# Antibody Fv design against a biotin carboxyl carrier protein

The target was the biotin carboxyl carrier protein of acetyl-CoA carboxylase from an Erysipelotrichia bacterium.

Target sequence: MKIYKIKVNGKYYEVEVSAVDEVVAEIKAETKKVENVVSQGDNVILAPIAGKVLEVKVNVGDMVKKGQTVAIIEAMKLENEIQSAFAGQVSAINIKKGDDVKNKDELIVLK

Starting Fv, with heavy (HC) and light (LC) chains each numbered sequentially: VH: EVQLEQSGAELMKPGASVKISCKATGYDITLYRMEWIKQRPGHSLEWIGEIDPENGAIYYNEKVKGKVTFTADASSNTAYMQLSSLTSEDSAVYYCARGNKSLSYWGQGTTLTVSS VL: DIELTQSPATLSVTPGDSVSLSCRASQSVDNNLHWYQQKSHESPRLLIKYASILESGIPSRFSGSGSGTDFTLSINSVETEDFGVYFCQQSRSDTITFGGGTKLDIK

Modelled complex:
């Protein structure tokens, strides 16, 4: 009797296996499932304050470093630099110069 | 894991009020806006509005202004939608959803039936 | 409000077919267009965000394309689990709107 530690959707389980068969084709299928589960998770830069977008400093495809300024938002007549909390590649930009944004709006998606 | 659990089905009379809850687990509701969506049987989805649970800021669809009230309780990690002056037009499934632009997490829905 | 028009209203296919569903906006939404699947008696599930970004956990047979006013959801080799209703949604304006849906039926 063997206890296996199996990862499902990012969680580990201990399972008892009563029988094991070898099937070549199914090995490929499990590899695909793990790859899909582990690789997900976009980092999203949210507006920290409501205001007007003065400038977008990145383009889709750009590599961004943690702490890099990616946009400037005017709130209460003050310019606020929006810095990325993540490193990554820009996959989507949801704002343009002149847009009004709400607190917590998704501004930029990194992958 | 993020989950949104809504209160159970409601059967109400015209003119009454109802309060639907949406309890979040797996994250702090003050970090994201909560969206509310209506779906009548066989119809598309209709956005009702949203609340920012951190500061109580609310944005309503103009079509439902005066019909709904949003609240949130950070200590219980729960958002609420109250519908007032119920009519048969309010019979629908109501969803809460998390997402400030795209809606990545949805509650299971709350069925409201308003019958005379 | 920004209107989203989906076509066709119903699409009947055999598993294994590849299909394309259309969503047209009444004015430009840039890339702020998202796709959902809703199966009978279930809540909607996000498939594609920002026109072309595949949501975590969604099979790679789903893909999205388009920008501005014309958007397409593609399903490569439809599986039996894919039957249901598909909605587009825009988030360019403060008022979120949804399309009327496309029902994907088994032939």
């Amino acid at each position: 009797m063997k206890i296996y530690k199996i990862k499902v959707n990012g969680k580990y389980y201990e399972v008892e296996v009563s029988a094991v068969d070898e099937v070549v084709a199914e090995i490929k299928a499990e590899t695909k499932k793990v790859e899909n589960v582990v690789s997900q998770g976009d980092n999203v830069i949210l507006a920290p304050i409501a205001g007007k977008v003065l400038e977008v400093k990145v383009n889709v495809g750009d590599m961004v470093k943690k702490g890099q300024t990616v946009a400037i938002i005017e709130a209460m007549k003050l310019e606020n630099e929006i810095q990325s909390a993540f490193a990554g590649q820009v996959s989507a930009i949801n704002i343009k110069k002149g847009d009004d944004v709400k607190n917590k709006d998704e501004l930029i998606v990194l992958k | 894991e993020v989950q949104l659990e809504q209160s159970g089905a409601e059967l109400m009379k015209p003119g009454a009020s109802v309060k639907i809850s949406c309890k979040a687990t797996g994250y702090d509701i003050t970090l994201y806006r909560m969206e509310w969506i209506k779906q009548r049987p066989g119809h598309s989805l209709e956005w009702i509005g949203e609340i920012d649970p951190e500061n109580g800021a609310i944005y309503y669809n103009e079509k439902v202004k005066g019909k709904v009230t949003f609240t949130a309780d950070a200590s219980s990690n729960t958002a609420y939608m109250q519908l007032s002056s119920l009519t048969s037009e309010d019979s629908a499934v109501y969803y809460c959803a998390r997402g400030n632009k795209s809606l990545s997490y949805w509650g299971q829905g709350t069925t409201l039936t308003v019958s005379s | 409000d920004i209107e989203l028009t989906q076509s066709p209203a119903t699409l009947s296919v055999t598993p294994g077919d590849s299909v394309s569903l259309s969503c047209r906006a009444s004015q430009s939404v840039d890339n702020n267009l998202h796709w959902y699947q809703q199966k009978s008696h279930e809540s909607p599930r996000l498939l594609i965000k920002y026109a072309s970004i595949l949501e975590s956990g969604i099979p790679s047979r789903f893909s999205g394309s388009g920008s501005g006013t014309d958007f397409t959801l593609s399903i490569n080799s439809v599986e039996t689990e894919d039957f249901g209703v598909y909605f587009c949604q825009q988030s360019r304006s403060d008022t979120i709107t949804f399309g009327g849906g496309t029902k994907l039926d088994i032939k």

All structures and binding effects here are computed predictions that experiments would have to confirm.

## 1. HC T30Y and LC N32L

With HC T30Y and LC N32L, predicted affinity stayed about level with the working design, the best so far and here still the starting Fv. HC Thr30 had grazed target Lys104, whereas tyrosine hydrogen-bonded to it through the backbone and reached target Lys7. LC Leu32 fitted more closely against target Asn94. However, the pose shifted and CDR-H3 lost packing against target Lys104 and Glu106, perhaps cancelling the gains. Neither mutation was kept.

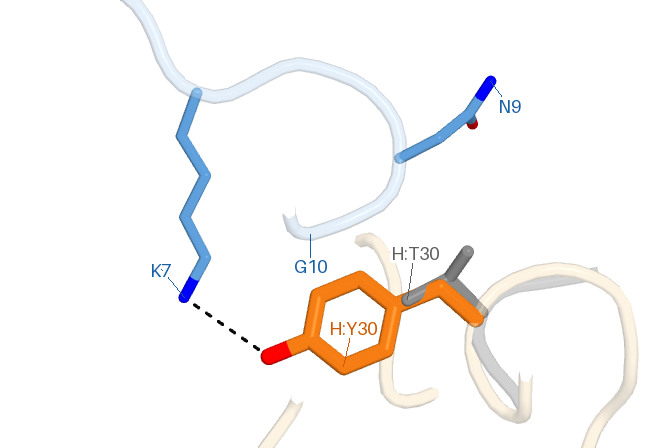
HC T30Y near target Lys7, Asn9 and Gly10, with the old side chain gray, the new one orange and target residues blue. Dashes in these pictures mark polar contacts in a single prediction; the text follows the consensus of the predictions, so the two can differ.

## 2. HC R33K and LC D94E

The HC R33K, LC D94E variant was predicted to perform far worse than the working design and was dropped. HC Arg33 in CDR-H1 had formed a salt bridge with target Asp105 and a hydrogen bond to the target's Asn103 backbone, while LC Asp94 only brushed target Lys102. The variant could not be placed reliably. Both charges were conserved, so side-chain geometry may have mattered, possibly that of arginine's broad guanidinium group.

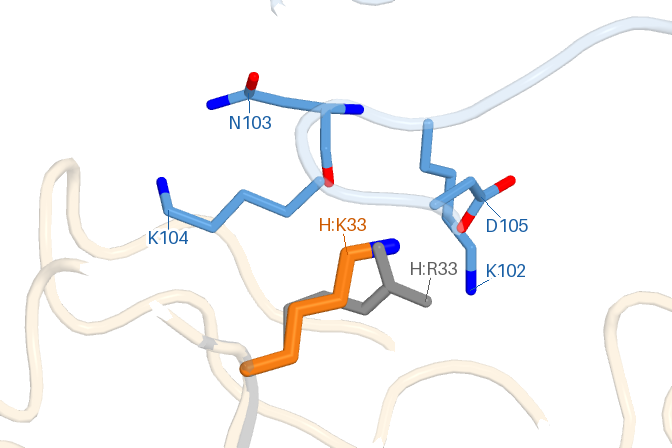
HC R33K overlaid on the earlier pose, beside target Lys102, Asn103 and Asp105.

## 3. LC I53L and LC R92K

Under LC I53L and LC R92K, predicted binding was better. In CDR-L2, Ile53 had rested on target Ser91 alone, while leucine also covered target Ala92 and Val109, a small, largely nonpolar patch. In CDR-L3, Lys92 preserved arginine's salt bridge with target Asp99. LC Asn32 also gained a hydrogen bond to the target's Asn94 backbone. The wider packing was a plausible cause, though untested alone. Both mutations entered the working design.

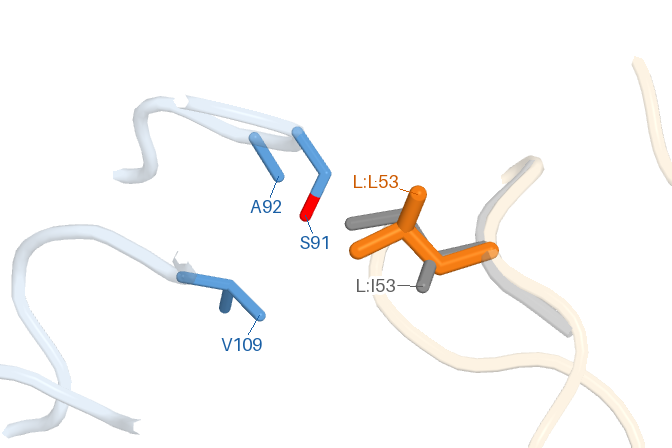
LC I53L beside target Ser91, Ala92 and Val109.

## 4. HC R33N and HC R98T

The predicted effect of HC R33N and HC R98T on binding was a large reduction. No dependable pose emerged, and the pair was discarded. Asparagine, short and neutral, could not reproduce the HC Arg33 salt bridge with target Asp105. HC Arg98 had no lasting target contact, but it may have supported CDR-H3 from the loop's base.

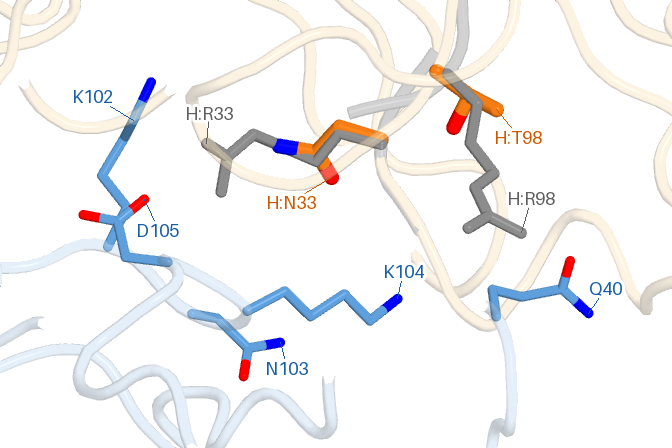
HC R33N and R98T overlaid on the earlier pose, with target Gln40, Lys102, Asn103 and Asp105.

## 5. HC T30Y and HC K101H

After HC T30Y and HC K101H, modelled binding deteriorated. HC Tyr30 merely kept the backbone hydrogen bond to target Lys104 that threonine now made. In CDR-H3, His101 touched target Asp105 and Glu106 but replaced lysine's salt bridge to Asp105 with a hydrogen bond. Histidine is mostly uncharged at neutral pH, so it was probably a poorer partner for this acidic spot. Neither mutation was retained.

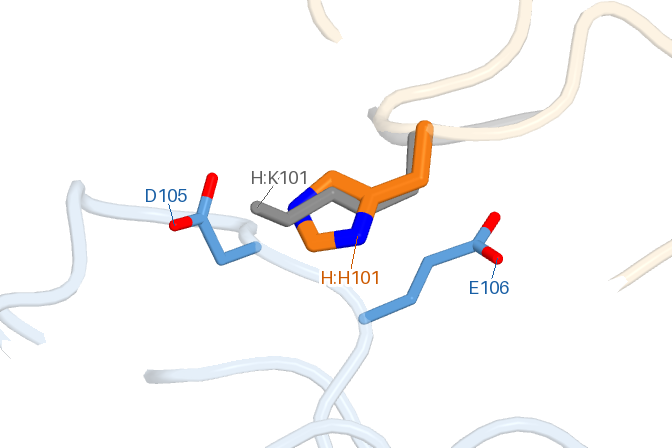
HC K101H beside target Asp105 and Glu106.

## 6. HC A57D and HC K101R

With HC A57D and HC K101R, predicted affinity rose. HC Arg101 kept the salt bridge and packing with target Asp105 and added a hydrogen bond to the target's Asn94 backbone, as a guanidinium can serve several partners at once. LC Asn31 gained a hydrogen bond to target Asn94 while LC Tyr50 lost its own. HC position 57 made no stable contact before or after, leaving arginine the likelier contributor. Both mutations were carried forward.

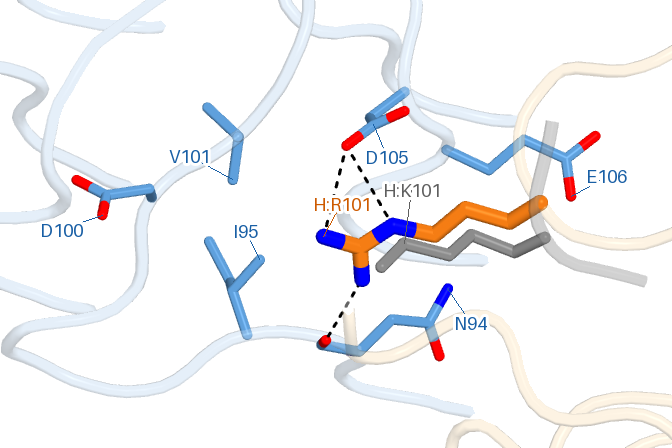
HC K101R among target Asn94, Ile95, Asp105 and Glu106.

## 7. LC Y50W and LC K92M

The LC Y50W, LC K92M variant fared far worse than the working design in the prediction and was rejected. Its placement was too uncertain to assign contacts. LC Tyr50 had lain against target Asn94 and Val109 and hydrogen-bonded to target Glu106, but tryptophan is bulkier and has no hydroxyl. Methionine lacked the charge that paired LC Lys92 with target Asp99. Either change could have been responsible.

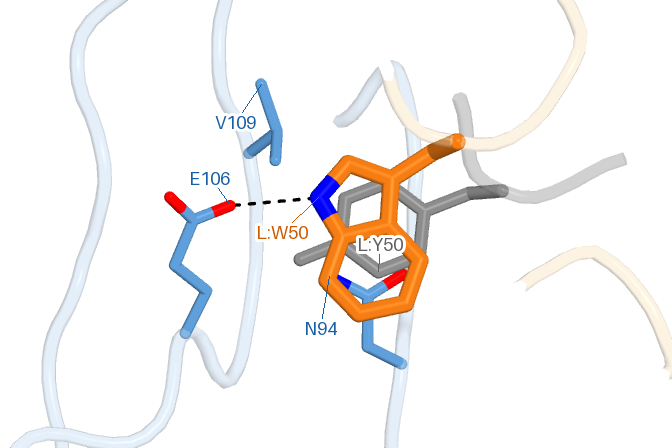
LC Y50W near target Asn94, Glu106 and Val109.

## 8. HC T30Y and LC N31S

Under HC T30Y and LC N31S, computed binding was much worse. HC Tyr30 again preserved the backbone bond to target Lys104. LC Asn31 in CDR-L1 had hydrogen-bonded to target Asn94 and the target's Ile93 backbone, whereas serine held no contact, probably being too short. That loss was the clearest explanation, and the working design stayed unchanged.

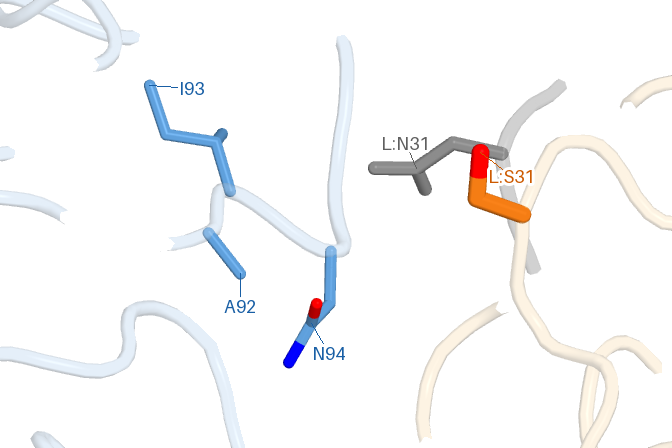
LC N31S beside target Ala92, Ile93 and Asn94.

## 9. HC S102R and LC K92R

The predicted effect of HC S102R and LC K92R was roughly neutral. HC Ser102 had only skimmed target Glu106, while arginine formed salt bridges with it and target Asp42. LC Arg92, the original residue, paired with target Asp99 as lysine had. The pose shifted, and the contacts did not explain why the added bridges brought no net gain. The pair was not adopted.

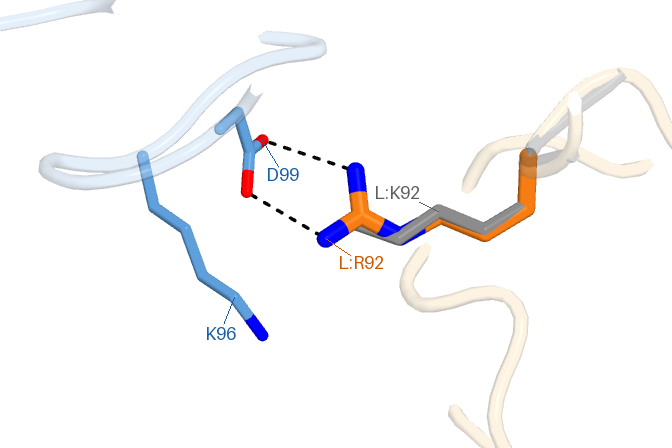
LC K92R beside target Lys96 and Asp99.

## 10. HC I29F and LC T95P

After HC I29F and LC T95P, predicted binding improved. Neither position had a steady hold on the target before or after. Elsewhere, HC Asn100 gained a backbone-to-backbone hydrogen bond with target Glu106, and LC Asp94 a salt bridge with target Lys102, although HC Thr30 lost its bond to target Lys104. The benefit was presumably indirect: proline may have stiffened CDR-L3, and phenylalanine may have seated CDR-H1 better. Both joined the working design.

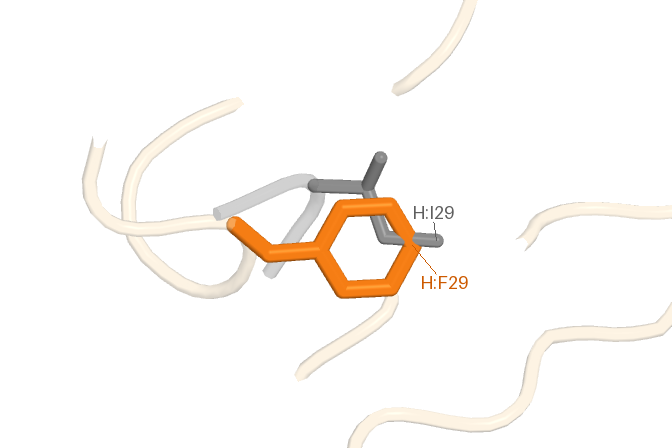
HC I29F, with no target residue close enough to be drawn.

## 11. HC R101Q and LC N31H

With HC R101Q and LC N31H, predicted affinity fell sharply. HC Gln101 lay against target Asp105 and Glu106 but lost arginine's salt bridge and its bond to the target's Asn94 backbone. LC His31 made none of asparagine's hydrogen bonds, and neighboring CDR-H3 bonds to target Glu106 also disappeared. Packing apparently could not replace these polar links, and both mutations were dropped.

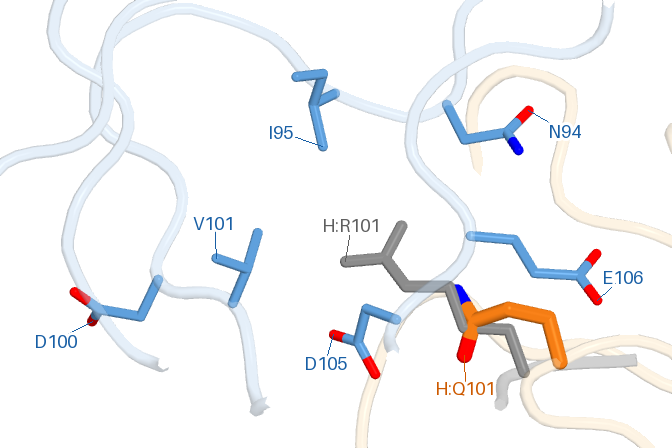
HC R101Q near target Asn94, Asp105 and Glu106.

## 12. HC N100L and LC L53N

The HC N100L, LC L53N variant was predicted to perform far below the working design and was set aside. It yielded no trustworthy binding mode. Leucine's side chain could not hydrogen-bond where HC Asn100 had engaged the target's Lys104 backbone, while LC Asn53 brought a polar amide to the patch at target Ala92 and Val109. Both swaps plausibly mismatched their surroundings.

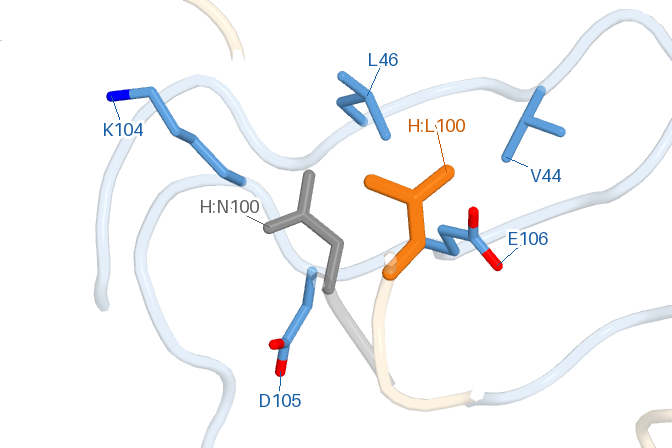
HC N100L overlaid on the earlier pose, near target Leu46, Lys104 and Glu106.

## 13. HC R101A and LC S56T

Under HC R101A and LC S56T, modelled binding was far worse. HC Ala101 touched target Glu106 but gave up arginine's links to target Asp105 and Asn94, and adjacent CDR-H3 hydrogen bonds to Glu106 vanished again. LC position 56 went from no lasting contact to a glancing one with target Gly41, so losing arginine was the likelier cause. Neither mutation was kept.

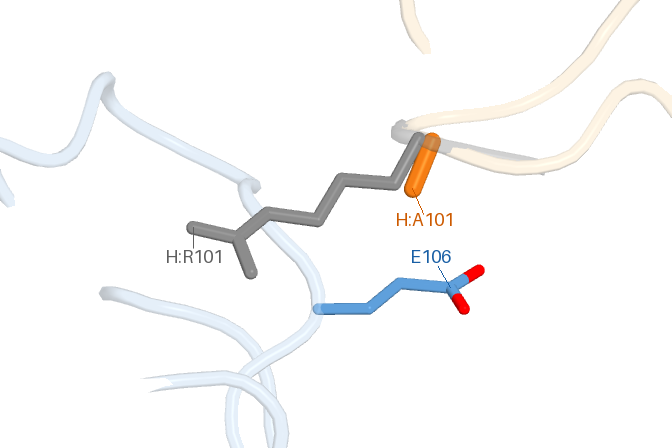
HC R101A beside target Glu106.

## 14. HC N100H and LC N32H

The computed effect of HC N100H and LC N32H on binding was a steep reduction. HC His100 kept the bond to the target's Lys104 backbone and added packing with target Leu46 and Glu106, but lost the backbone bond to Glu106. LC His32 retained its hydrogen bond to target Asn94 and pressed closer. Meanwhile, HC Arg101 lost its Asn94 bond and Asp105 packing, suggesting that the larger rings had displaced it. The pair was rejected.

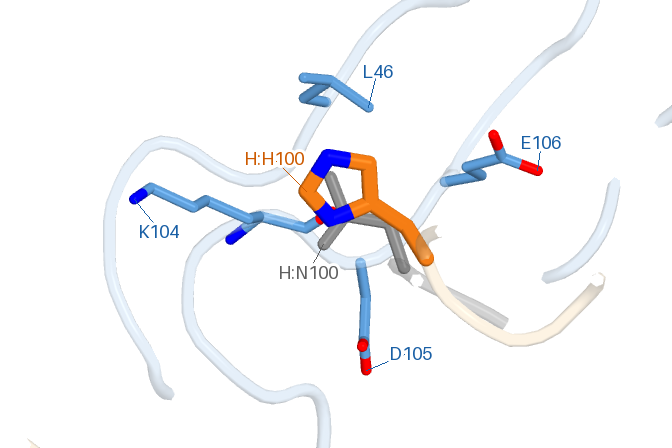
HC N100H among target Leu46, Lys104 and Glu106.

## 15. HC R101N and LC L53W

After HC R101N and LC L53W, predicted binding deteriorated greatly. HC Asn101 touched target Asp105 and bonded to the target's Glu106 backbone, but lacked arginine's salt bridge and its link to target Asn94. LC Trp53 covered target Ser91 and Ala92 yet missed Val109, so greater bulk did not appear to improve the fit. Both mutations were discarded.

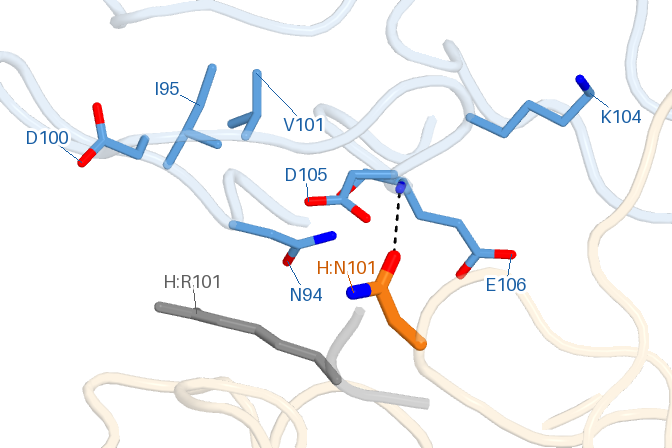
HC R101N near target Asn94, Asp105 and Glu106.

## 16. HC Y32P and LC D94P

With HC Y32P and LC D94P, predicted affinity dropped steeply. HC Tyr32 had lightly touched target Lys104 and Glu106, and LC Asp94 had formed a salt bridge with target Lys102. Neither proline held a contact, and HC Asn100 lost its backbone bond to target Glu106. The lost charge pair, loop distortion or both may have been the cause. The working design was retained.

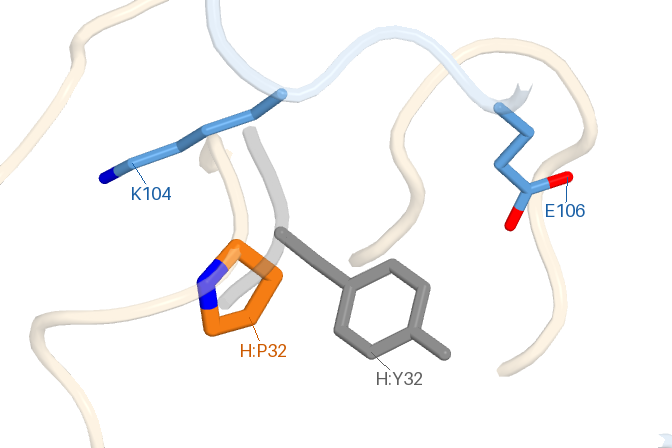
HC Y32P near target Lys104 and Glu106.

## The final design

The best design came from step 10 and carried HC I29F, A57D and K101R with LC I53L, R92K and T95P. It was predicted to bind far better than the starting Fv, with a confidently modelled interface.

Final sequence: VH: EVQLEQSGAELMKPGASVKISCKATGYDFTLYRMEWIKQRPGHSLEWIGEIDPENGDIYYNEKVKGKVTFTADASSNTAYMQLSSLTSEDSAVYYCARGNRSLSYWGQGTTLTVSS VL: DIELTQSPATLSVTPGDSVSLSCRASQSVDNNLHWYQQKSHESPRLLIKYASLLESGIPSRFSGSGSGTDFTLSINSVETEDFGVYFCQQSKSDPITFGGGTKLDIK

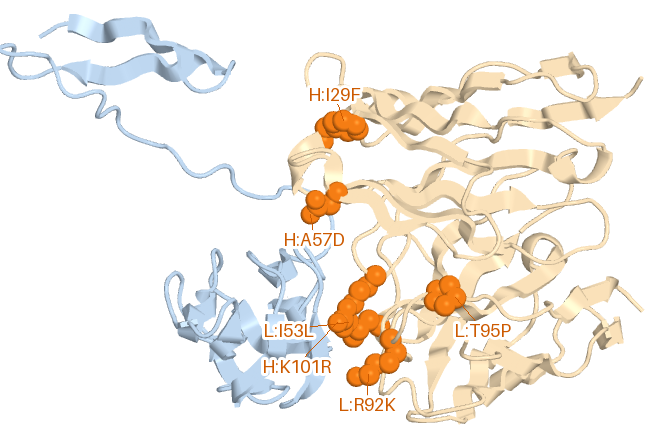
The final complex, with the target pale blue, the binder pale orange and side chains that differ from the start as orange spheres.

## What the predictions favor for this target

Because mutations came in pairs, these preferences are inferences. The target's Lys102 to Glu106 loop carried much of the modelled interface. The predictions favored arginines at HC 33 and HC 101 facing target Asp105, and acidic partners for its lysines: HC Glu50 and LC Asp94 for Lys102, HC Asp52 and Glu54 for Lys104. At the edges, LC Lys49 paired with target Asp42, LC Asp30 with target Lys96, and either lysine or arginine at LC 92 with target Asp99.

Compact amides suited the target's exposed backbone, with HC Asn100 at Lys104, and LC Asn31 and Asn32 at Ile93 and Asn94. The patch at target Ser91, Ala92 and Val109 favored leucine at LC 53, beside LC Tyr50. HC Phe29 and LC Pro95 were favored as a pair, possibly for shaping their loops.

The predictions argued against replacing HC Arg33, Asn100 or LC Asn31, removing the charge at HC 101 or LC 92, and introducing tryptophan at LC 50 or 53 or prolines at HC 32 and LC 94. Extra contacts brought no predicted gain when the pose shifted or the central polar links were lost.